# Interface edits in a minibinder for a PPOX class F420-dependent oxidoreductase

The starting design was a 70-residue minibinder that set helices 1 and 3 against its target, a PPOX class F420-dependent oxidoreductase from the Terrabacteria group. All structures and binding effects described here were computed, not measured.

Target sequence: MSNTIPETYRDLLDGAVVVTLVTLMPDNQPQATPVWASYDGTHIWVNTAKGRQKYKNMMERPKVTVLAVDPKNPYRYLEIRGEVQEVNEEQGLEHINSLSELYRGEPDYYRRNEAMRGKETRVVFKIKPTNVNASG

Starting binder sequence: NFIDSLTPKEVEKIYTKMVDIYIASGNSKEVLQVFIELLKEALSETKNEEKKELLEDQIFLFEFYAIFDQ

Structure prediction before any mutation:
Amino acid sequence: MSNTIPETYRDLLDGAVVVTLVTLMPDNQPQATPVWASYDGTHIWVNTAKGRQKYKNMMERPKVTVLAVDPKNPYRYLEIRGEVQEVNEEQGLEHINSLSELYRGEPDYYRRNEAMRGKETRVVFKIKPTNVNASG
Amino acid sequence: NFIDSLTPKEVEKIYTKMVDIYIASGNSKEVLQVFIELLKEALSETKNEEKKELLEDQIFLFEFYAIFDQ
């Protein structure tokens, strides 16, 4: 196994693919949730609000798994084991807006939800891949 | 019906209170489900197009949060 994401599987991270983020609860129970993600060539970026359970999980236990399954072929996937290397509040809003544009075509995440704007703090978790399994 | 007595701005204000309650609940999915059901009832009762669009957007957003507890 390698810590490098194969070029032929980059589409599963660079495109609008909903991924599964697995984090560890305080009792080490895995918690899996669907999330948006982006990849900058070094880190996988996920975005959550401060105070959410996955925020707390990753702050205390930085080992995570990201599973990206090809939406057109459920036997084609990336399993990425990784570790949170950076937690960044300052980039939170810009990043969720960029994800909103990629996944929904809307560069302002809060455009149609003004009631939520300014009522949460968005945080980027930057995950370094440590073990990559590409199959399919 | 009740939704017909509200202006579009009042519909937005009620939605804002629902969001505040959802946040105060610790992002409870049960709270979202209750609100989604109430918004769907309101949608079925109004013929005003501006209100319908607001309610459709609000339902979509709450359903999105229920799925993507991001």

On binder helix 1, Thr16, Val19, Tyr22 and Ile23 covered target Ala115, Met116 and Lys119, while Asp20 formed a salt bridge with that lysine. On helix 3, Phe64 lay against target Trp36 and Tyr109, and Phe68 against target Val18 and Pro34. Binder Tyr15, Leu61 and Tyr65 met target Asn113, and the binder's loop residues Asn27 and Asp69 engaged target Arg52.

## Helix 3 and the C-terminal loop

When Asp69Val was applied, predicted binding weakened greatly. Valine cannot keep the salt bridge to target Arg52, a plausible reason why this candidate could not be placed reliably on the target. The starting design remained the current lead.

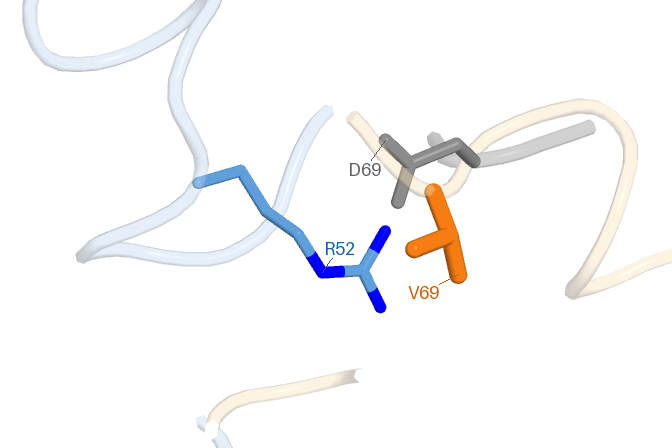
Asp69Val beside target Arg52, with the old side chain in gray, the new one in orange and the target in blue. These views use one predicted model apiece and draw its polar contacts as dashes; the description keeps to bonds found in a majority of the models.

The complex bearing Lys51Ile, in helix 3, was predicted to be tighter than that of the current lead, and the edit was kept. Isoleucine replaced a positive charge with a hydrophobic group, but neither residue touched the target consistently, so the contacts did not explain the gain.

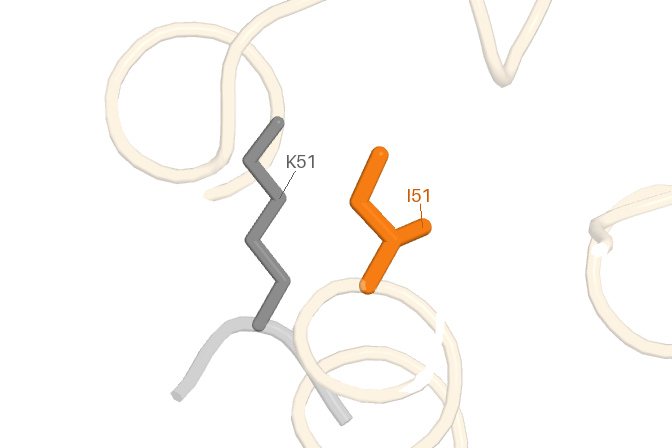
Lys51Ile, with no target residue near enough to be drawn.

Leu61Pro + Ile67Pro sent modelled binding far below the current lead and was discarded. Binder Leu61 had rested on target Asn113, and Ile67 had grazed target Pro34; afterwards, no dependable binding geometry emerged. Proline lacks the backbone NH used in helical hydrogen bonds, so either edit may have distorted helix 3.

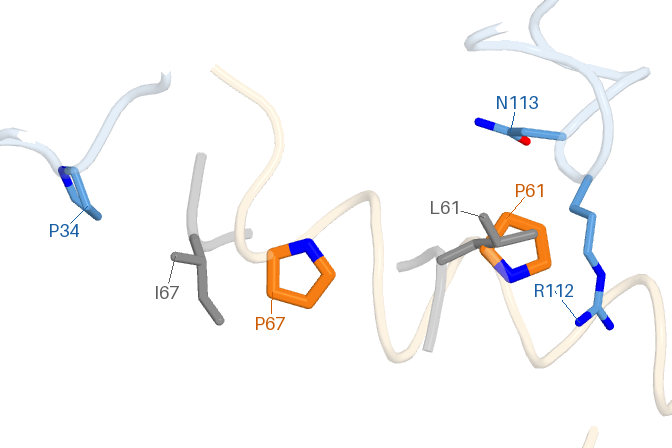
Leu61Pro + Ile67Pro with target Pro34, Arg112 and Asn113.

Asp69Glu was expected to strengthen binding and joined the current lead. Both acids formed salt bridges with target Arg52 and Arg122, but glutamate added a hydrogen bond to target Thr48 and no longer sat near the like charge of target Glu120, which binder Tyr65 now engaged. The extra methylene probably positioned the carboxylate better.

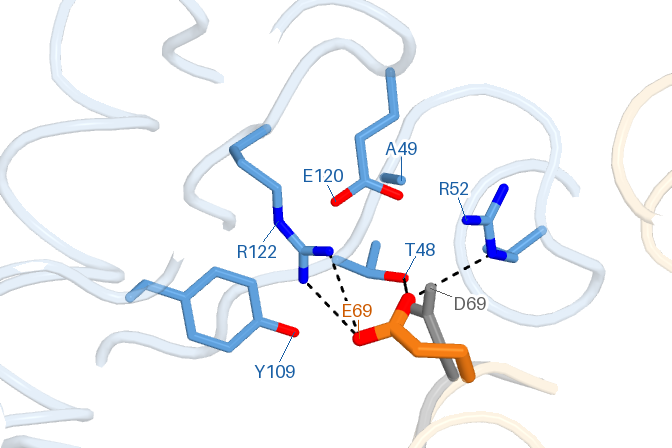
Asp69Glu among target Thr48, Arg52, Glu120 and Arg122.

Introducing Asp57Glu + Phe60Tyr into helix 3 left predicted affinity about the same, and neither edit was kept. Binder Glu57 turned a marginal contact with target Arg112 into a salt bridge, whereas Tyr60 lost most of the phenylalanine's contact with target Arg104. This candidate alone could not distinguish offsetting effects from neutral ones.

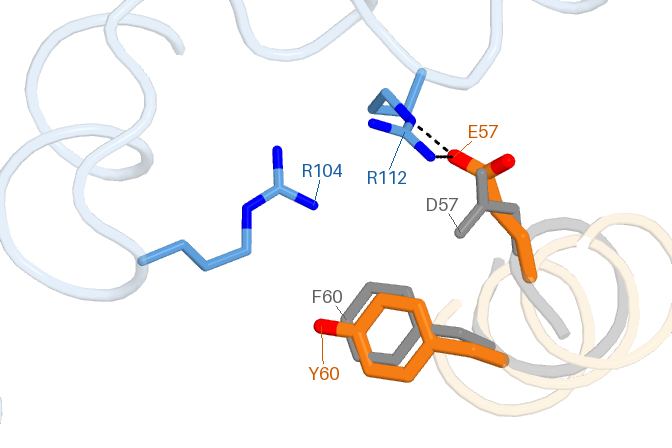
Asp57Glu + Phe60Tyr with target Arg104 and Arg112.

With Asn27Glu + Phe68Glu applied, computed binding fell sharply and the binder's placement became uncertain, so the pair was dropped. Binder Asn27 had hydrogen-bonded to target Arg52, and Phe68 had covered target Val18, Pro34 and Val35. A charge on that nonpolar patch was probably costly, although the edits were not separated.

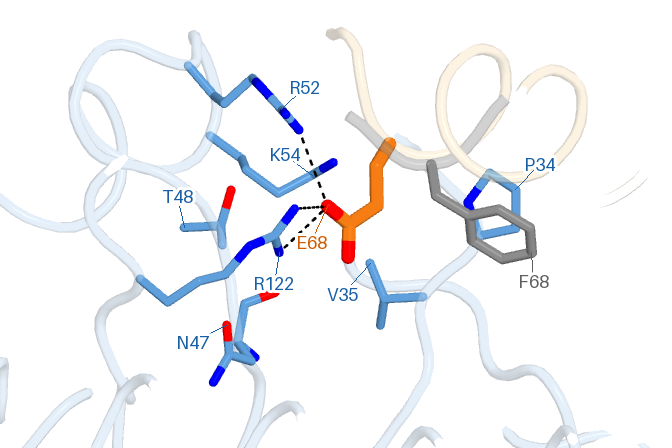
Phe68Glu with target Pro34, Val35, Arg52 and Lys54.

The complex carrying Phe64Thr was predicted to be far looser, and the current lead stood. The helix 3 ring had lain against target Trp36 and Tyr109, whereas threonine made no lasting contact. It was presumably too short and polar to cover those aromatic residues.

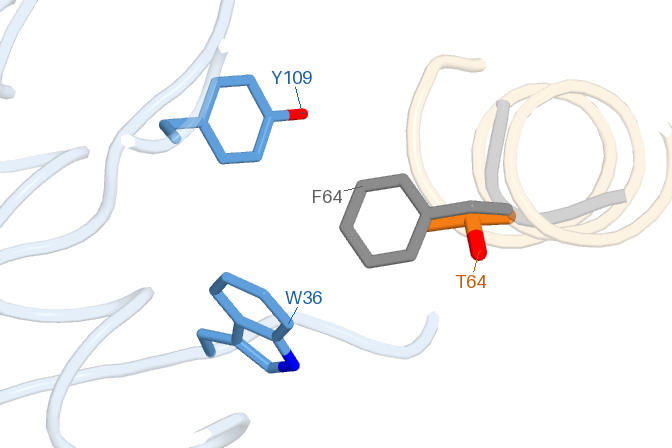
Phe64Thr with target Trp36 and Tyr109.

Glu69Val brought modelled binding far down and was rejected. Valine only brushed target Arg52, giving up the salt bridges to target Arg52 and Arg122 and the hydrogen bond to target Thr48. Binder Asn27 also lost its hydrogen bond to target Arg52. A nonpolar group again appeared ill suited to this charged site.

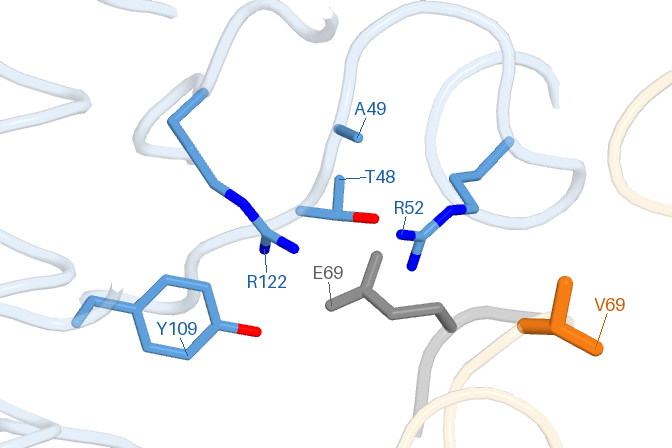
Glu69Val with target Thr48, Arg52 and Arg122.

Asp57Glu alone was expected to leave binding essentially unchanged and was not adopted. The longer side chain again formed a salt bridge with target Arg112, which aspartate had scarcely reached. The cost of desolvating and ordering flexible side chains may have cancelled the attraction.

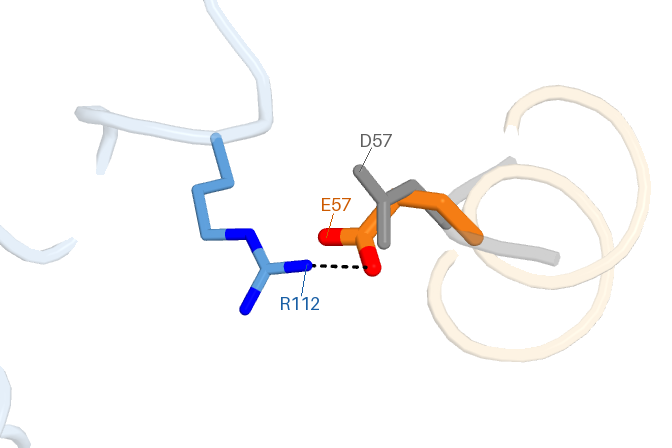
Asp57Glu beside target Arg112.

Introducing Gln70Asp at the binder's C-terminus decreased predicted affinity, so glutamine stayed. Its backbone had hydrogen-bonded to target Gln31, Gln53 and Lys54, whereas aspartate only skimmed target Lys54. Because the lost bonds involved the main chain, the edit may have shifted how the tail lay.

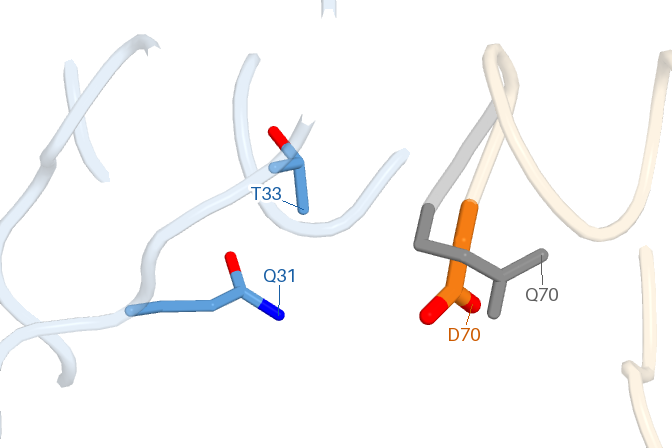
Gln70Asp with target Gln31 and Thr33.

When Phe64Leu was applied, modelled binding weakened, and phenylalanine was retained. Leucine still contacted target Trp36 and Tyr109, and it cost less than threonine had. This order suggested that hydrophobic bulk helped here and that a broad aromatic ring fitted better still.

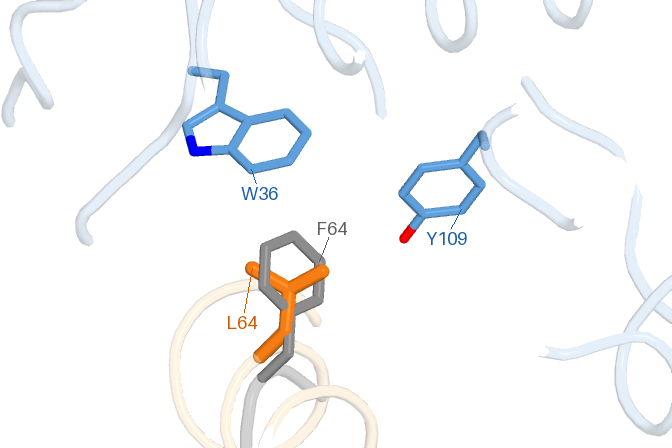
Phe64Leu with target Trp36 and Tyr109.

The complex with Glu69Asn was computed to be much looser, and the edit was set aside. Asparagine hydrogen-bonded to target Arg52 but lost the salt bridges and the bond to target Thr48, while the hydrogen bonds of nearby binder residues rearranged. Polarity apparently could not substitute for negative charge.

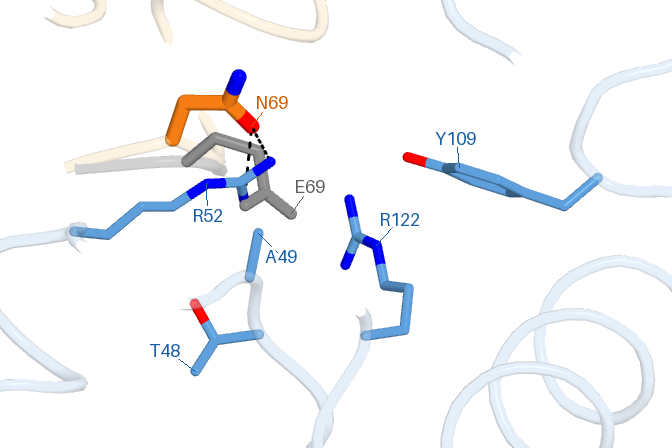
Glu69Asn with target Thr48, Arg52 and Arg122.

## Hydrophobic contacts of helices 1 and 3

Tyr22Met on helix 1 lowered predicted binding and was not carried forward. Tyrosine had leaned on target Met116, which the new side chain hardly reached. Binder Thr16, Val19 and Asn27 also lost contacts, suggesting that the rigid ring helped seat this side of the binder.

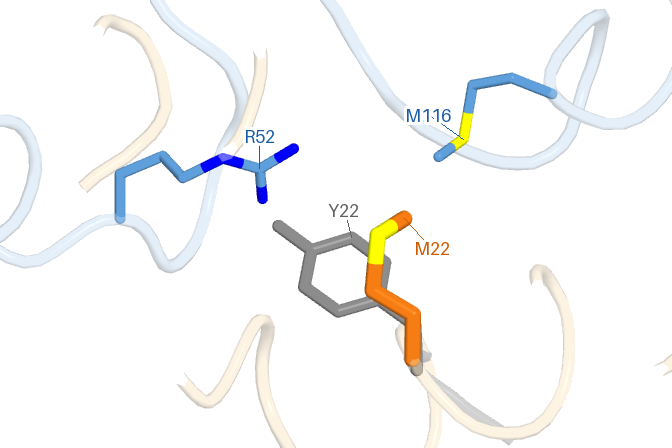
Tyr22Met with target Arg52 and Met116.

Phe68Met on helix 3 was expected to weaken binding, leaving the current lead in place. Methionine kept target Val18 and Pro34 and the backbone bond to target Lys54, and exchanged target Val35 for Trp36. Binder Tyr15 and Thr16 lost contacts, however. The flexible chain may have fixed the binder's orientation less well than the ring.

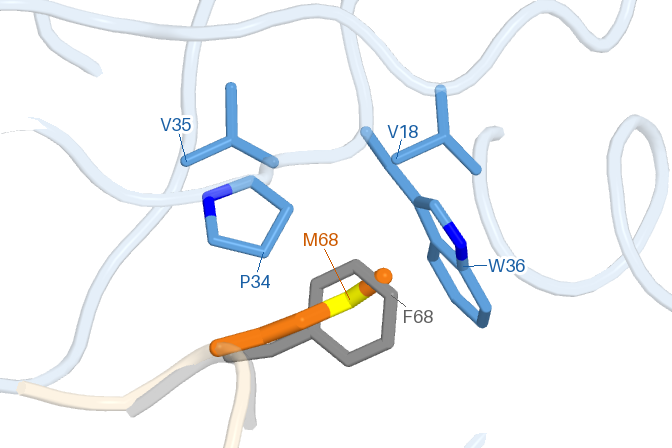
Phe68Met with target Val18, Pro34, Val35 and Trp36.

Introducing Ile23Arg into helix 1 greatly decreased computed affinity, and isoleucine stayed. Arginine preserved the contact with target Lys119 and added a hydrogen bond to its backbone, but it brought a positive charge close to target Arg52. That repulsion, with contacts lost at binder Thr16 and Gln70, probably outweighed the new bond.

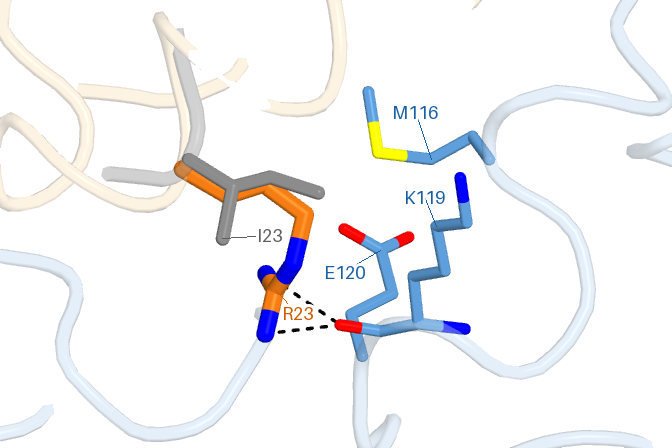
Ile23Arg with target Met116, Lys119 and Glu120.

## The middle of helix 3

When Leu61Ala + Tyr65Glu was applied, predicted binding strengthened, and this candidate became the current lead. Binder Ala61 still touched target Asn113. Binder Tyr65 had hydrogen-bonded to target Tyr109 and Glu120 and rested on target Met116; glutamate instead formed a salt bridge with target Arg52, despite lying near target Glu120. Binder Asp57 and Phe60 settled against target Arg112, while binder Tyr15 and Thr16 lost contacts. The new charge pair, a closer approach allowed by alanine, or both could have produced the gain.

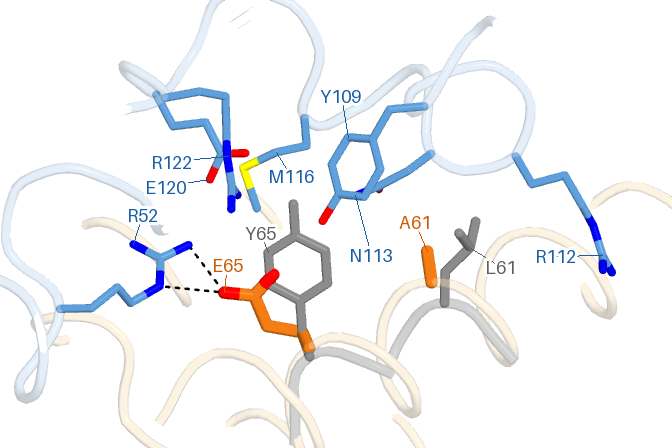
Leu61Ala + Tyr65Glu with target Arg52, Tyr109, Arg112, Asn113, Met116 and Glu120.

The complex bearing Phe60Tyr was predicted to be about as tight as that of the current lead, so phenylalanine remained. Both rings lay against target Arg112, and tyrosine replaced packing against target Arg104 with a hydrogen bond to it, apparently an even trade.

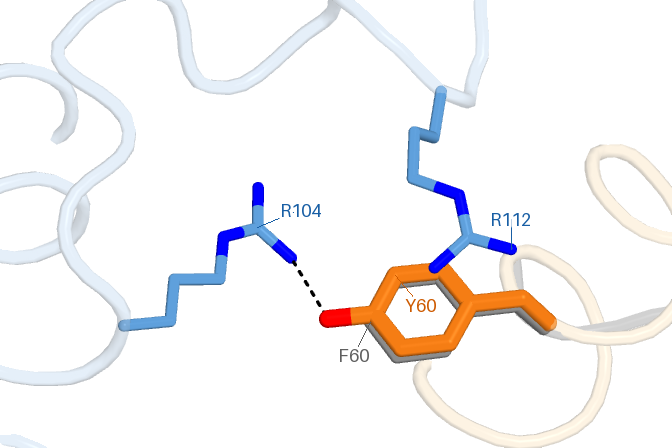
Phe60Tyr with target Arg104 and Arg112.

Ala61Ser + Glu65Leu reduced modelled binding and was dropped. Serine kept the contact with target Asn113 and added a hydrogen bond to the backbone of target Arg112. Leucine gave up the salt bridge to target Arg52 and merely grazed target Asn113, and binder Asp57 lost its packing against target Arg112. Losing the charge pair was a plausible cause, though neither edit was tested alone.

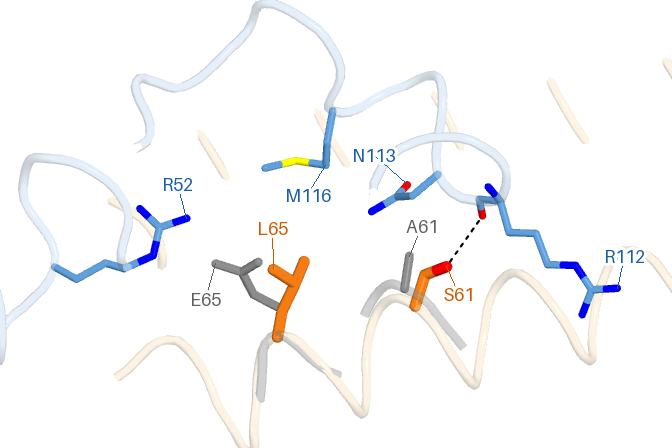
Ala61Ser + Glu65Leu with target Arg52, Arg112, Asn113 and Met116.

## The complete interface

The best design carried Lys51Ile + Leu61Ala + Tyr65Glu + Asp69Glu. It was predicted to bind far better than the starting design, and its interface was modelled with confidence.

Final binder sequence: NFIDSLTPKEVEKIYTKMVDIYIASGNSKEVLQVFIELLKEALSETKNEEIKELLEDQIFAFEFEAIFEQ

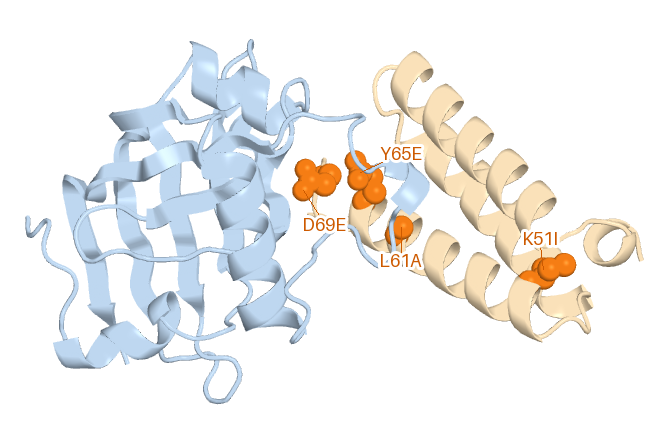
The final complex, with the target in pale blue, the binder in pale orange and the side chains that differ from the start as orange spheres.

The predictions favored acidic binder residues facing target Arg52 and Arg122. The clearest case was binder position 69, where glutamate surpassed aspartate and neutral residues fared far worse. Binder Glu65 was favored together with a small Ala61. Around this charged site, the preferred binder residues were aromatic: Phe64 against target Trp36 and Tyr109, Phe68 on the patch around target Pro34, and Tyr22 against target Met116.

Elsewhere on the binder, the predictions favored keeping Ile23 and Gln70, and preferred Ile51 for reasons the contacts did not reveal. Position 57 accepted either acid, and position 60 either phenylalanine or tyrosine. The changes to avoid were positive charge near target Arg52, loss of the aromatic rings at binder positions 22, 64 and 68, and prolines in helix 3. An added hydrogen bond or salt bridge did not by itself ensure better predicted binding.